# Fitting a nanobody to a STAS domain

How can one binder cover exposed leucines and valines while also satisfying the polar and charged groups around them? That is the problem posed by a largely helical site on a STAS domain-containing protein from Methylococcaceae. All structures and outcomes here are computed predictions, not measurements.

Target: MTTNVQCNEGICLLKLGNELTIYNVAEYKQQLETGWQQNQELHLDLSDVLEIDSAGVQLLLWLKKTAGSLKLVHHSKAVIEVFELLNLTAHFGDPIILTQ

Starting nanobody: QVQLQESGGGLVQPGGSLRLSCAASGFTLSSYVMYWVRQAPEKGLEWVSTIAAGDGDTYYKDSVKGRFTVSRDNAKNTLYLQMNSLKPEDAAQYYCATLRHGGRPEVYRGQGTQVTVSS

Numbering is sequential along each chain, and residues belong to the nanobody unless marked as the target's. CDR1, CDR2 and CDR3 are its binding loops. Each round makes swaps in the parent, the best design so far.

## Round 1: Thr98→Gly/Leu99→Val

Problem: In CDR3, Thr98 and the Leu99 backbone hydrogen-bond to target Ser54, while Leu99 contacts target Asp53, Ser54 and Leu86. What happens to binding with glycine and valine here?

Solution: Predicted binding falls sharply, and the parent stays. No reliable pose emerges. Glycine may loosen the loop, but the swaps are not tested separately.

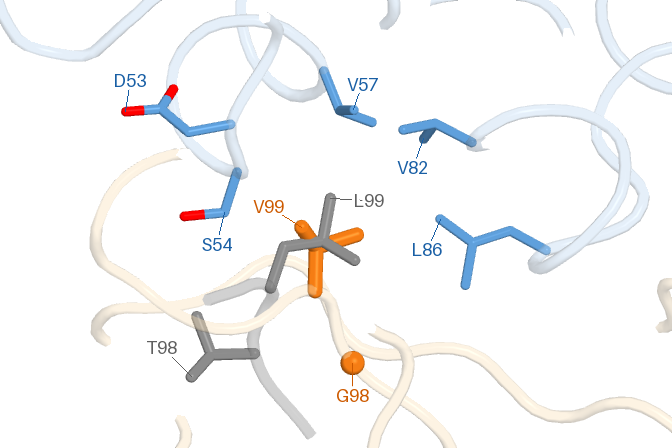
Thr98→Gly/Leu99→Val near target Asp53, Ser54 and Leu86, with old side chains gray, new ones orange and target residues blue. In every panel, a dashed line is a polar contact in that particular model; the text goes by what most predictions agree on, which may be fewer bonds.

## Round 2: Thr58→Gln/Tyr59→Thr

Problem: In CDR2, the Thr58 backbone hydrogen-bonds to target Lys65. Tyr59 lies against target Gln58, Leu61, Trp62 and Lys65, hydrogen-bonding to the glutamine. Does the variant bind less or more avidly?

Solution: Far less avidly, the prediction says, and its placement is uncertain. Threonine probably cannot cover the ring's patch, though either swap could contribute.

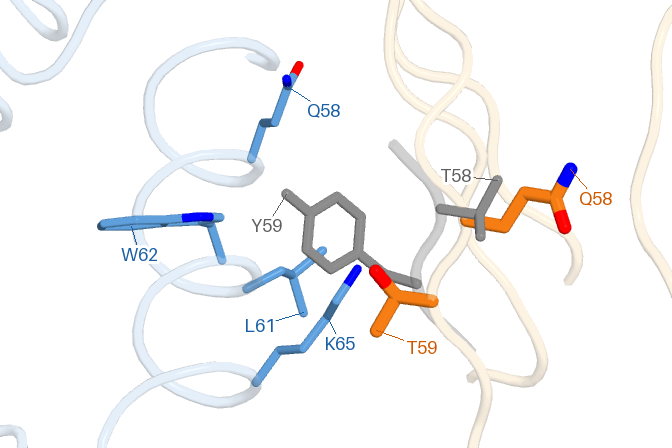
Thr58→Gln/Tyr59→Thr beside target Gln58, Leu61, Trp62 and Lys65.

## Round 3: Pro105→Val

Problem: Pro105 in CDR3 rests on target Val82. Does valine make a weaker or stronger partner?

Solution: Stronger, as modelled, and this becomes the parent. Val105 touches the same target valine, so the contacts leave the gain unexplained.

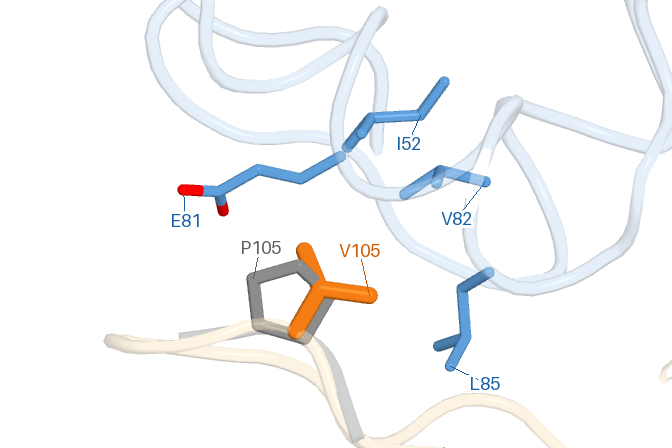
Pro105→Val among target Ile52, Glu81, Val82 and Leu85.

## Round 4: Tyr59→Glu

Problem: Tyr59 spans target Gln58, Leu61, Trp62 and Lys65. What happens to binding when glutamate replaces it?

Solution: It is expected to drop steeply, with no dependable pose. Glutamate could in principle pair with the lysine, but its charge probably suits the leucine and tryptophan poorly.

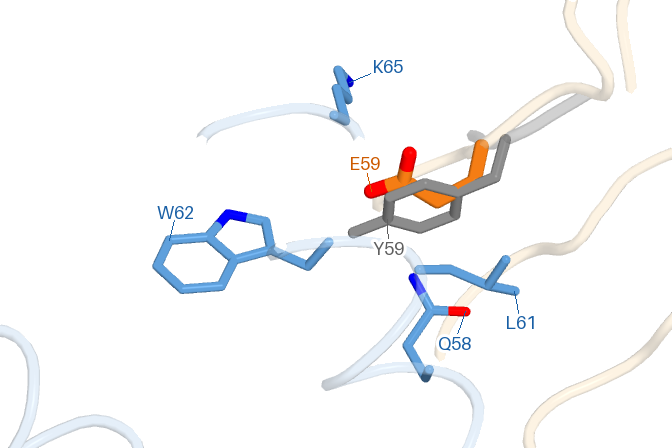
Tyr59→Glu facing target Gln58, Leu61, Trp62 and Lys65.

## Round 5: Asp57→Gln/Thr58→Glu

Problem: CDR2 holds target Lys65 through an Asp57 salt bridge and the Thr58 backbone. With the acid moved one position along, is binding less or more avid?

Solution: Much less avid, by prediction, and no clear arrangement emerges. The charge may need its original location, although both positions change together.

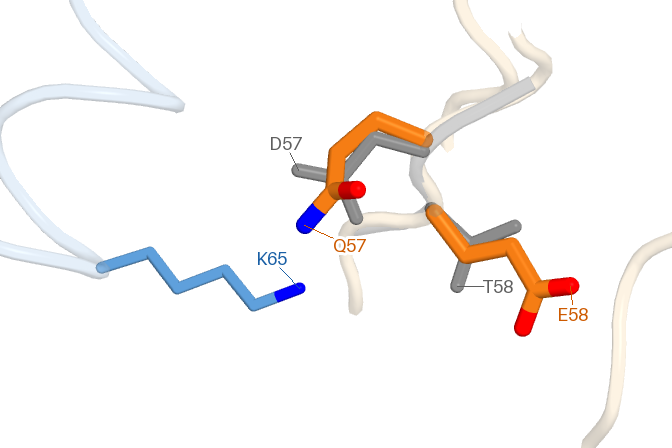
Asp57→Gln/Thr58→Glu near target Lys65.

## Round 6: Tyr35→Arg/Leu99→Phe

Problem: Tyr35 in CDR1 touches target Ser54 and Val57 and hydrogen-bonds to that serine's backbone. Leu99 meets target Asp53, Ser54, Val57 and Leu86. Is the variant a weaker or stronger partner?

Solution: Far weaker, as computed, without a trustworthy pose. A buried charge, a crowding ring or both could be responsible.

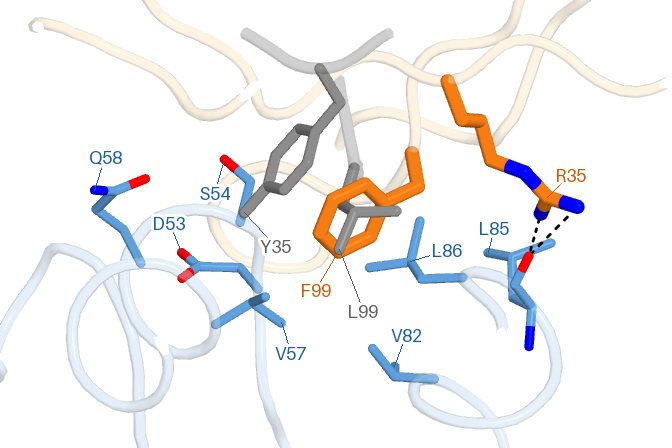
Tyr35→Arg/Leu99→Phe around target Ser54, Val57 and Leu86.

## Round 7: Tyr59→Phe

Problem: Tyr59 hydrogen-bonds to target Gln58, and phenylalanine keeps its ring without the hydroxyl. What happens to binding?

Solution: Predicted binding goes down, so tyrosine stays. Phe59 preserves the ring's packing and Val105 gains contact with target Ile52, but the hydrogen bond disappears. That bond probably helps in this parent.

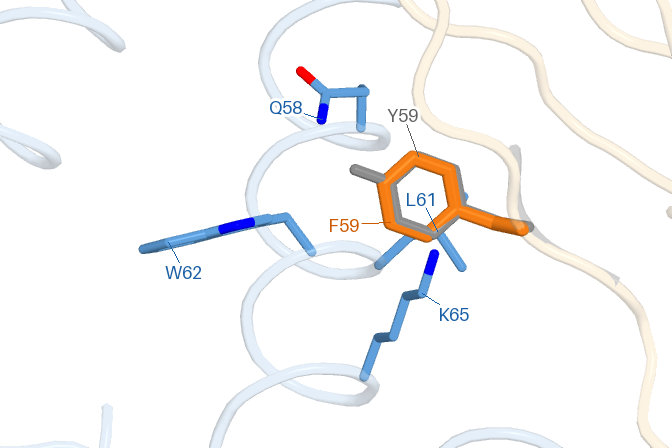
Tyr59→Phe beside target Gln58, Leu61, Trp62 and Lys65.

## Round 8: Ala52→Val/Thr58→Val/Glu106→Ala

Problem: Ala52 in CDR2 touches target Gln58, and the Thr58 backbone bonds to target Lys65. Glu106 in CDR3 has no consistent target contact. Does the variant bind less or more avidly?

Solution: Far less avidly in the prediction, which cannot place it reliably. Val52 might crowd the glutamine, but three simultaneous swaps obscure the cause.

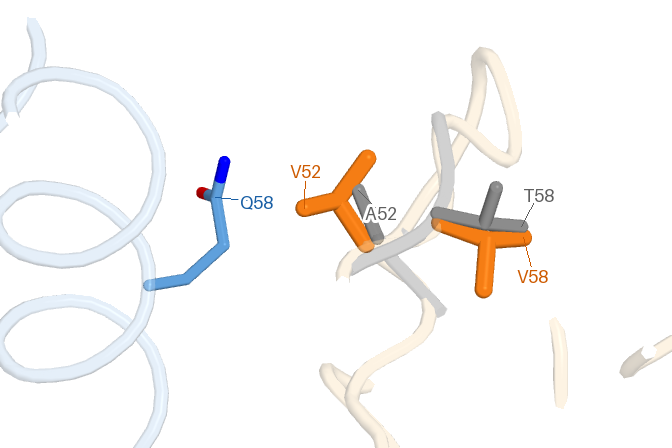
Ala52→Val/Thr58→Val near target Gln58, with the variant laid onto the parent's pose.

## Round 9: Leu99→Asn

Problem: Leu99 contacts target Asp53 and Ser54 and the nonpolar target residues Val57 and Leu86. Does asparagine make a weaker or stronger partner?

Solution: Much weaker, as modelled, with uncertain contacts. Asparagine is close to leucine in size, so the likely cost is putting a polar amide against hydrocarbon.

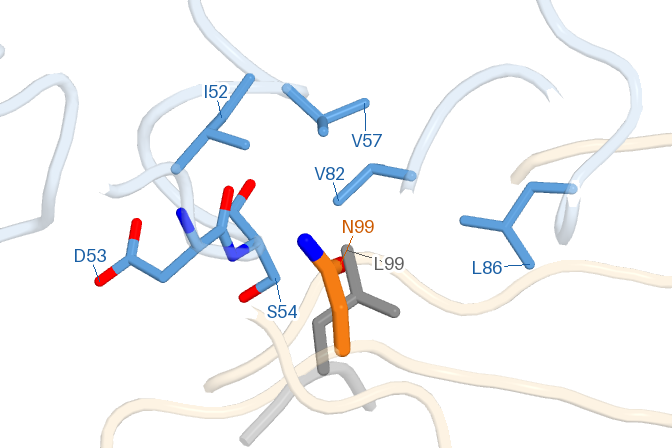
Leu99→Asn among target Asp53, Ser54, Val57 and Leu86.

## Round 10: Val107→Ala

Problem: Val107 in CDR3 leans on target Leu85. What happens to binding when it shrinks to alanine?

Solution: Computed binding falls a long way, and no convincing pose remains. Alanine is probably too short to maintain this hydrophobic contact.

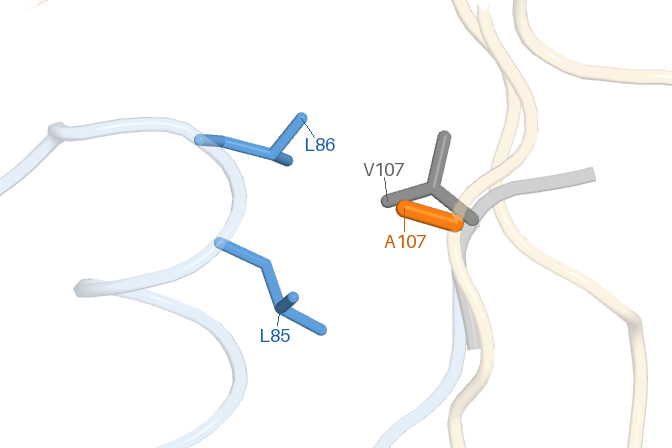
Val107→Ala near target Leu85 and Leu86.

## Round 11: Asp57→Ser

Problem: Asp57 forms a salt bridge with target Lys65. Does the serine variant bind less or more avidly?

Solution: Less avidly, by prediction, so the round 3 design remains the parent. Ser57 finds no lasting target contact, suggesting that the charge pair is useful.

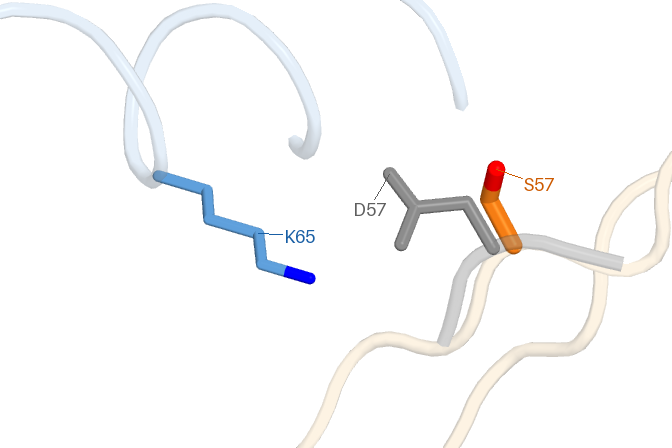
Asp57→Ser near target Lys65.

## Round 12: Val33→Pro/His101→Asn

Problem: Val33 in CDR1 touches target Ser54, Ala55 and Gln58. His101 in CDR3 lies against target strand residues Glu51 and Asp53. Is the variant a weaker or stronger partner?

Solution: Stronger, as predicted for the pair, and both swaps carry forward. Pro33 keeps valine's contacts, Asn101 touches and hydrogen-bonds to target Glu51, and Arg104 gains a salt bridge to target Glu81. These polar links may explain the gain, though neither swap is isolated.

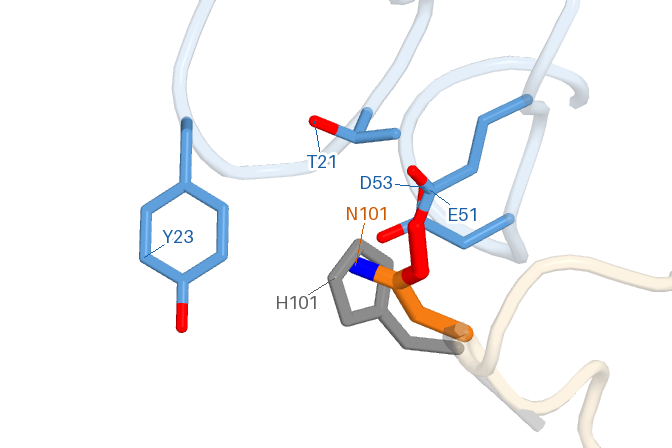
His101→Asn with target Thr21, Tyr23, Glu51 and Asp53.

## Round 13: Pro33→Val/Tyr59→Arg

Problem: Pro33 meets target Ser54, Ala55 and Gln58. Tyr59 still covers its patch around target Leu61, now without a hydrogen bond. What happens to binding with valine and arginine?

Solution: It is predicted to plunge, leaving the pose unresolved. Earlier parents accommodate Val33, so arginine's charge on a partly hydrophobic patch is the likelier cause.

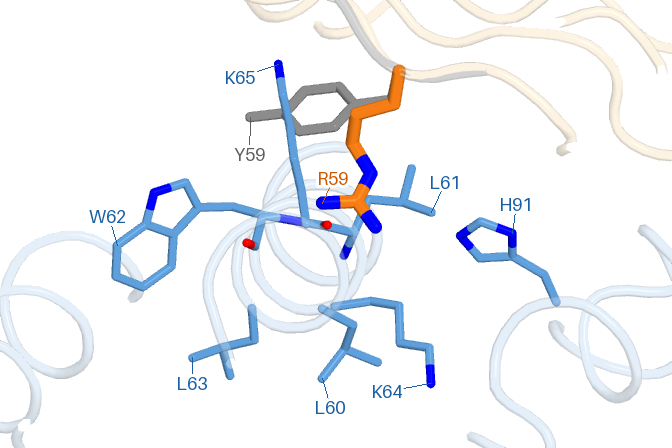
Tyr59→Arg near target Leu61, Trp62 and Lys65, with the variant laid onto the parent's pose.

## Round 14: Asn101→Ile/Val105→Gly

Problem: Asn101 hydrogen-bonds to target Glu51, and Val105 touches target Ile52 and Val82. Does the variant bind less or more avidly?

Solution: Less avidly, as computed, and the parent stays. Ile101 has no consistent partner, and Gly105 only grazes target Leu85. Leu99 also loses its contacts with target Val57 and Leu86 and its backbone-to-backbone bond with target Ser54, suggesting a wider disturbance of CDR3.

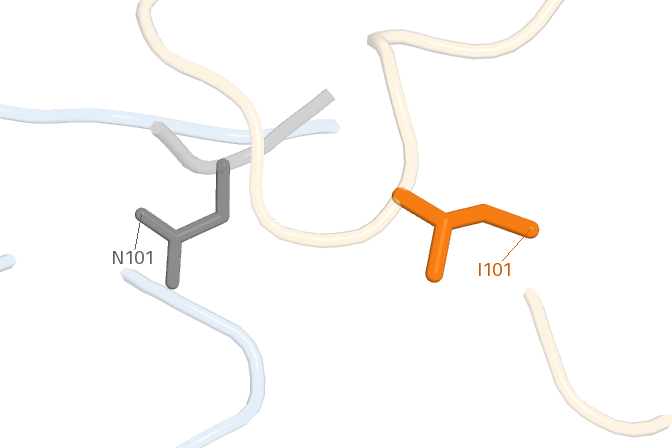
Asn101→Ile with the parent laid onto the new pose and no target residue close enough to draw.

## Round 15: Ser31→Thr/Tyr59→Phe/Leu99→Val

Problem: Ser31 in CDR1 brushes target Ile22, and Tyr59 covers target Gln58, Leu61, Trp62 and Lys65. Leu99 contacts target Asp53, Ser54, Val57 and Leu86. Is the variant a weaker or stronger partner?

Solution: Stronger, as modelled, and all three swaps are kept. Thr31 and Phe59 retain their predecessors' contacts. Val99 packs only against target Leu86 but keeps its backbone bonds to target Ser54.

Elsewhere, Arg100 gains a salt bridge to target Glu51, Leu45 reaches target Leu85, and Thr50 meets target Gln58. Thr98 loses its bond to target Ser54, Asn101 its packing against target Glu51, and Arg104 its salt bridge.

This rearrangement may underlie the gain, but no single swap can be credited. Phenylalanine perhaps costs less than in round 7 because this parent's tyrosine already lacks its hydrogen bond. Valine's acceptance also casts suspicion on Gly98 in round 1.

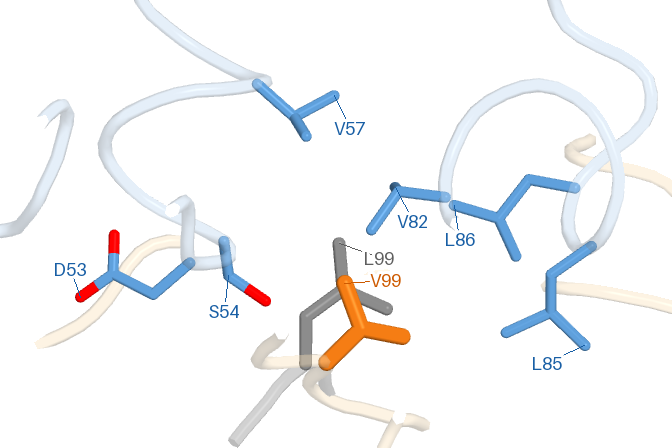
Leu99→Val among target Asp53, Ser54, Val57 and Leu86.

## Round 16: Phe59→Arg/Val99→Ser

Problem: Phe59 covers the patch around target Leu61 and Trp62, while Val99 touches target Leu86 and bonds to target Ser54. What happens to binding with arginine and serine?

Solution: Predicted binding drops heavily, with no credible pose, and the parent stays. Both swaps put polar groups at hydrophobic contacts, which probably explains the loss.

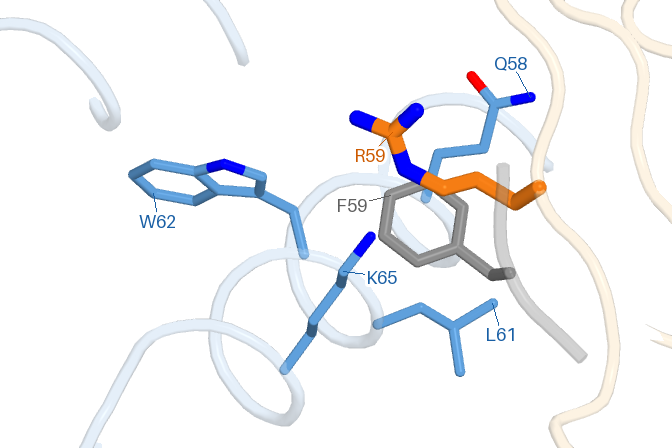
Phe59→Arg beside target Gln58, Leu61, Trp62 and Lys65.

## What this target wants

The best design comes from round 15 and is predicted to bind far better than the start. It carries Ser31→Thr/Val33→Pro/Tyr59→Phe/Leu99→Val/His101→Asn/Pro105→Val.

Final nanobody: QVQLQESGGGLVQPGGSLRLSCAASGFTLSTYPMYWVRQAPEKGLEWVSTIAAGDGDTFYKDSVKGRFTVSRDNAKNTLYLQMNSLKPEDAAQYYCATVRNGGRVEVYRGQGTQVTVSS

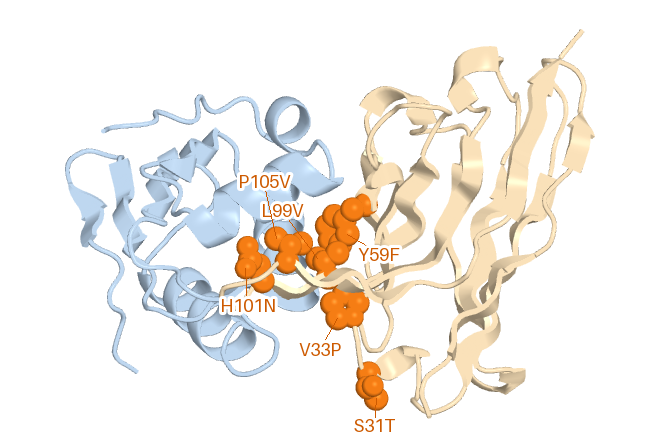
The final complex, with the target pale blue, the binder pale orange and side chains that differ from the start as orange spheres.

The predictions favor an aromatic ring at binder position 59 over target Leu61 and Trp62, leucine or (in the final setting) valine at 99 against target Leu86, and valine at 107 against target Leu85. They also prefer valine to proline at 105. Tyr35 and framework Trp47 add packing and hydrogen bonds to the target backbone, though neither is tested alone.

Around this core, they favor matched polar partners: Asp57 for target Lys65, and the backbone at 99 for target Ser54. Asn101, which arrives with Pro33, ends up hydrogen-bonded to target Ile52, Ala78 and Glu81, while Arg100 pairs with target Glu51.

They disfavor charged or small residues at 59, polar ones at 99, shortening Val107 and removing the acid at 57. Subtler swaps, such as tyrosine to phenylalanine, need judging in the context of each parent.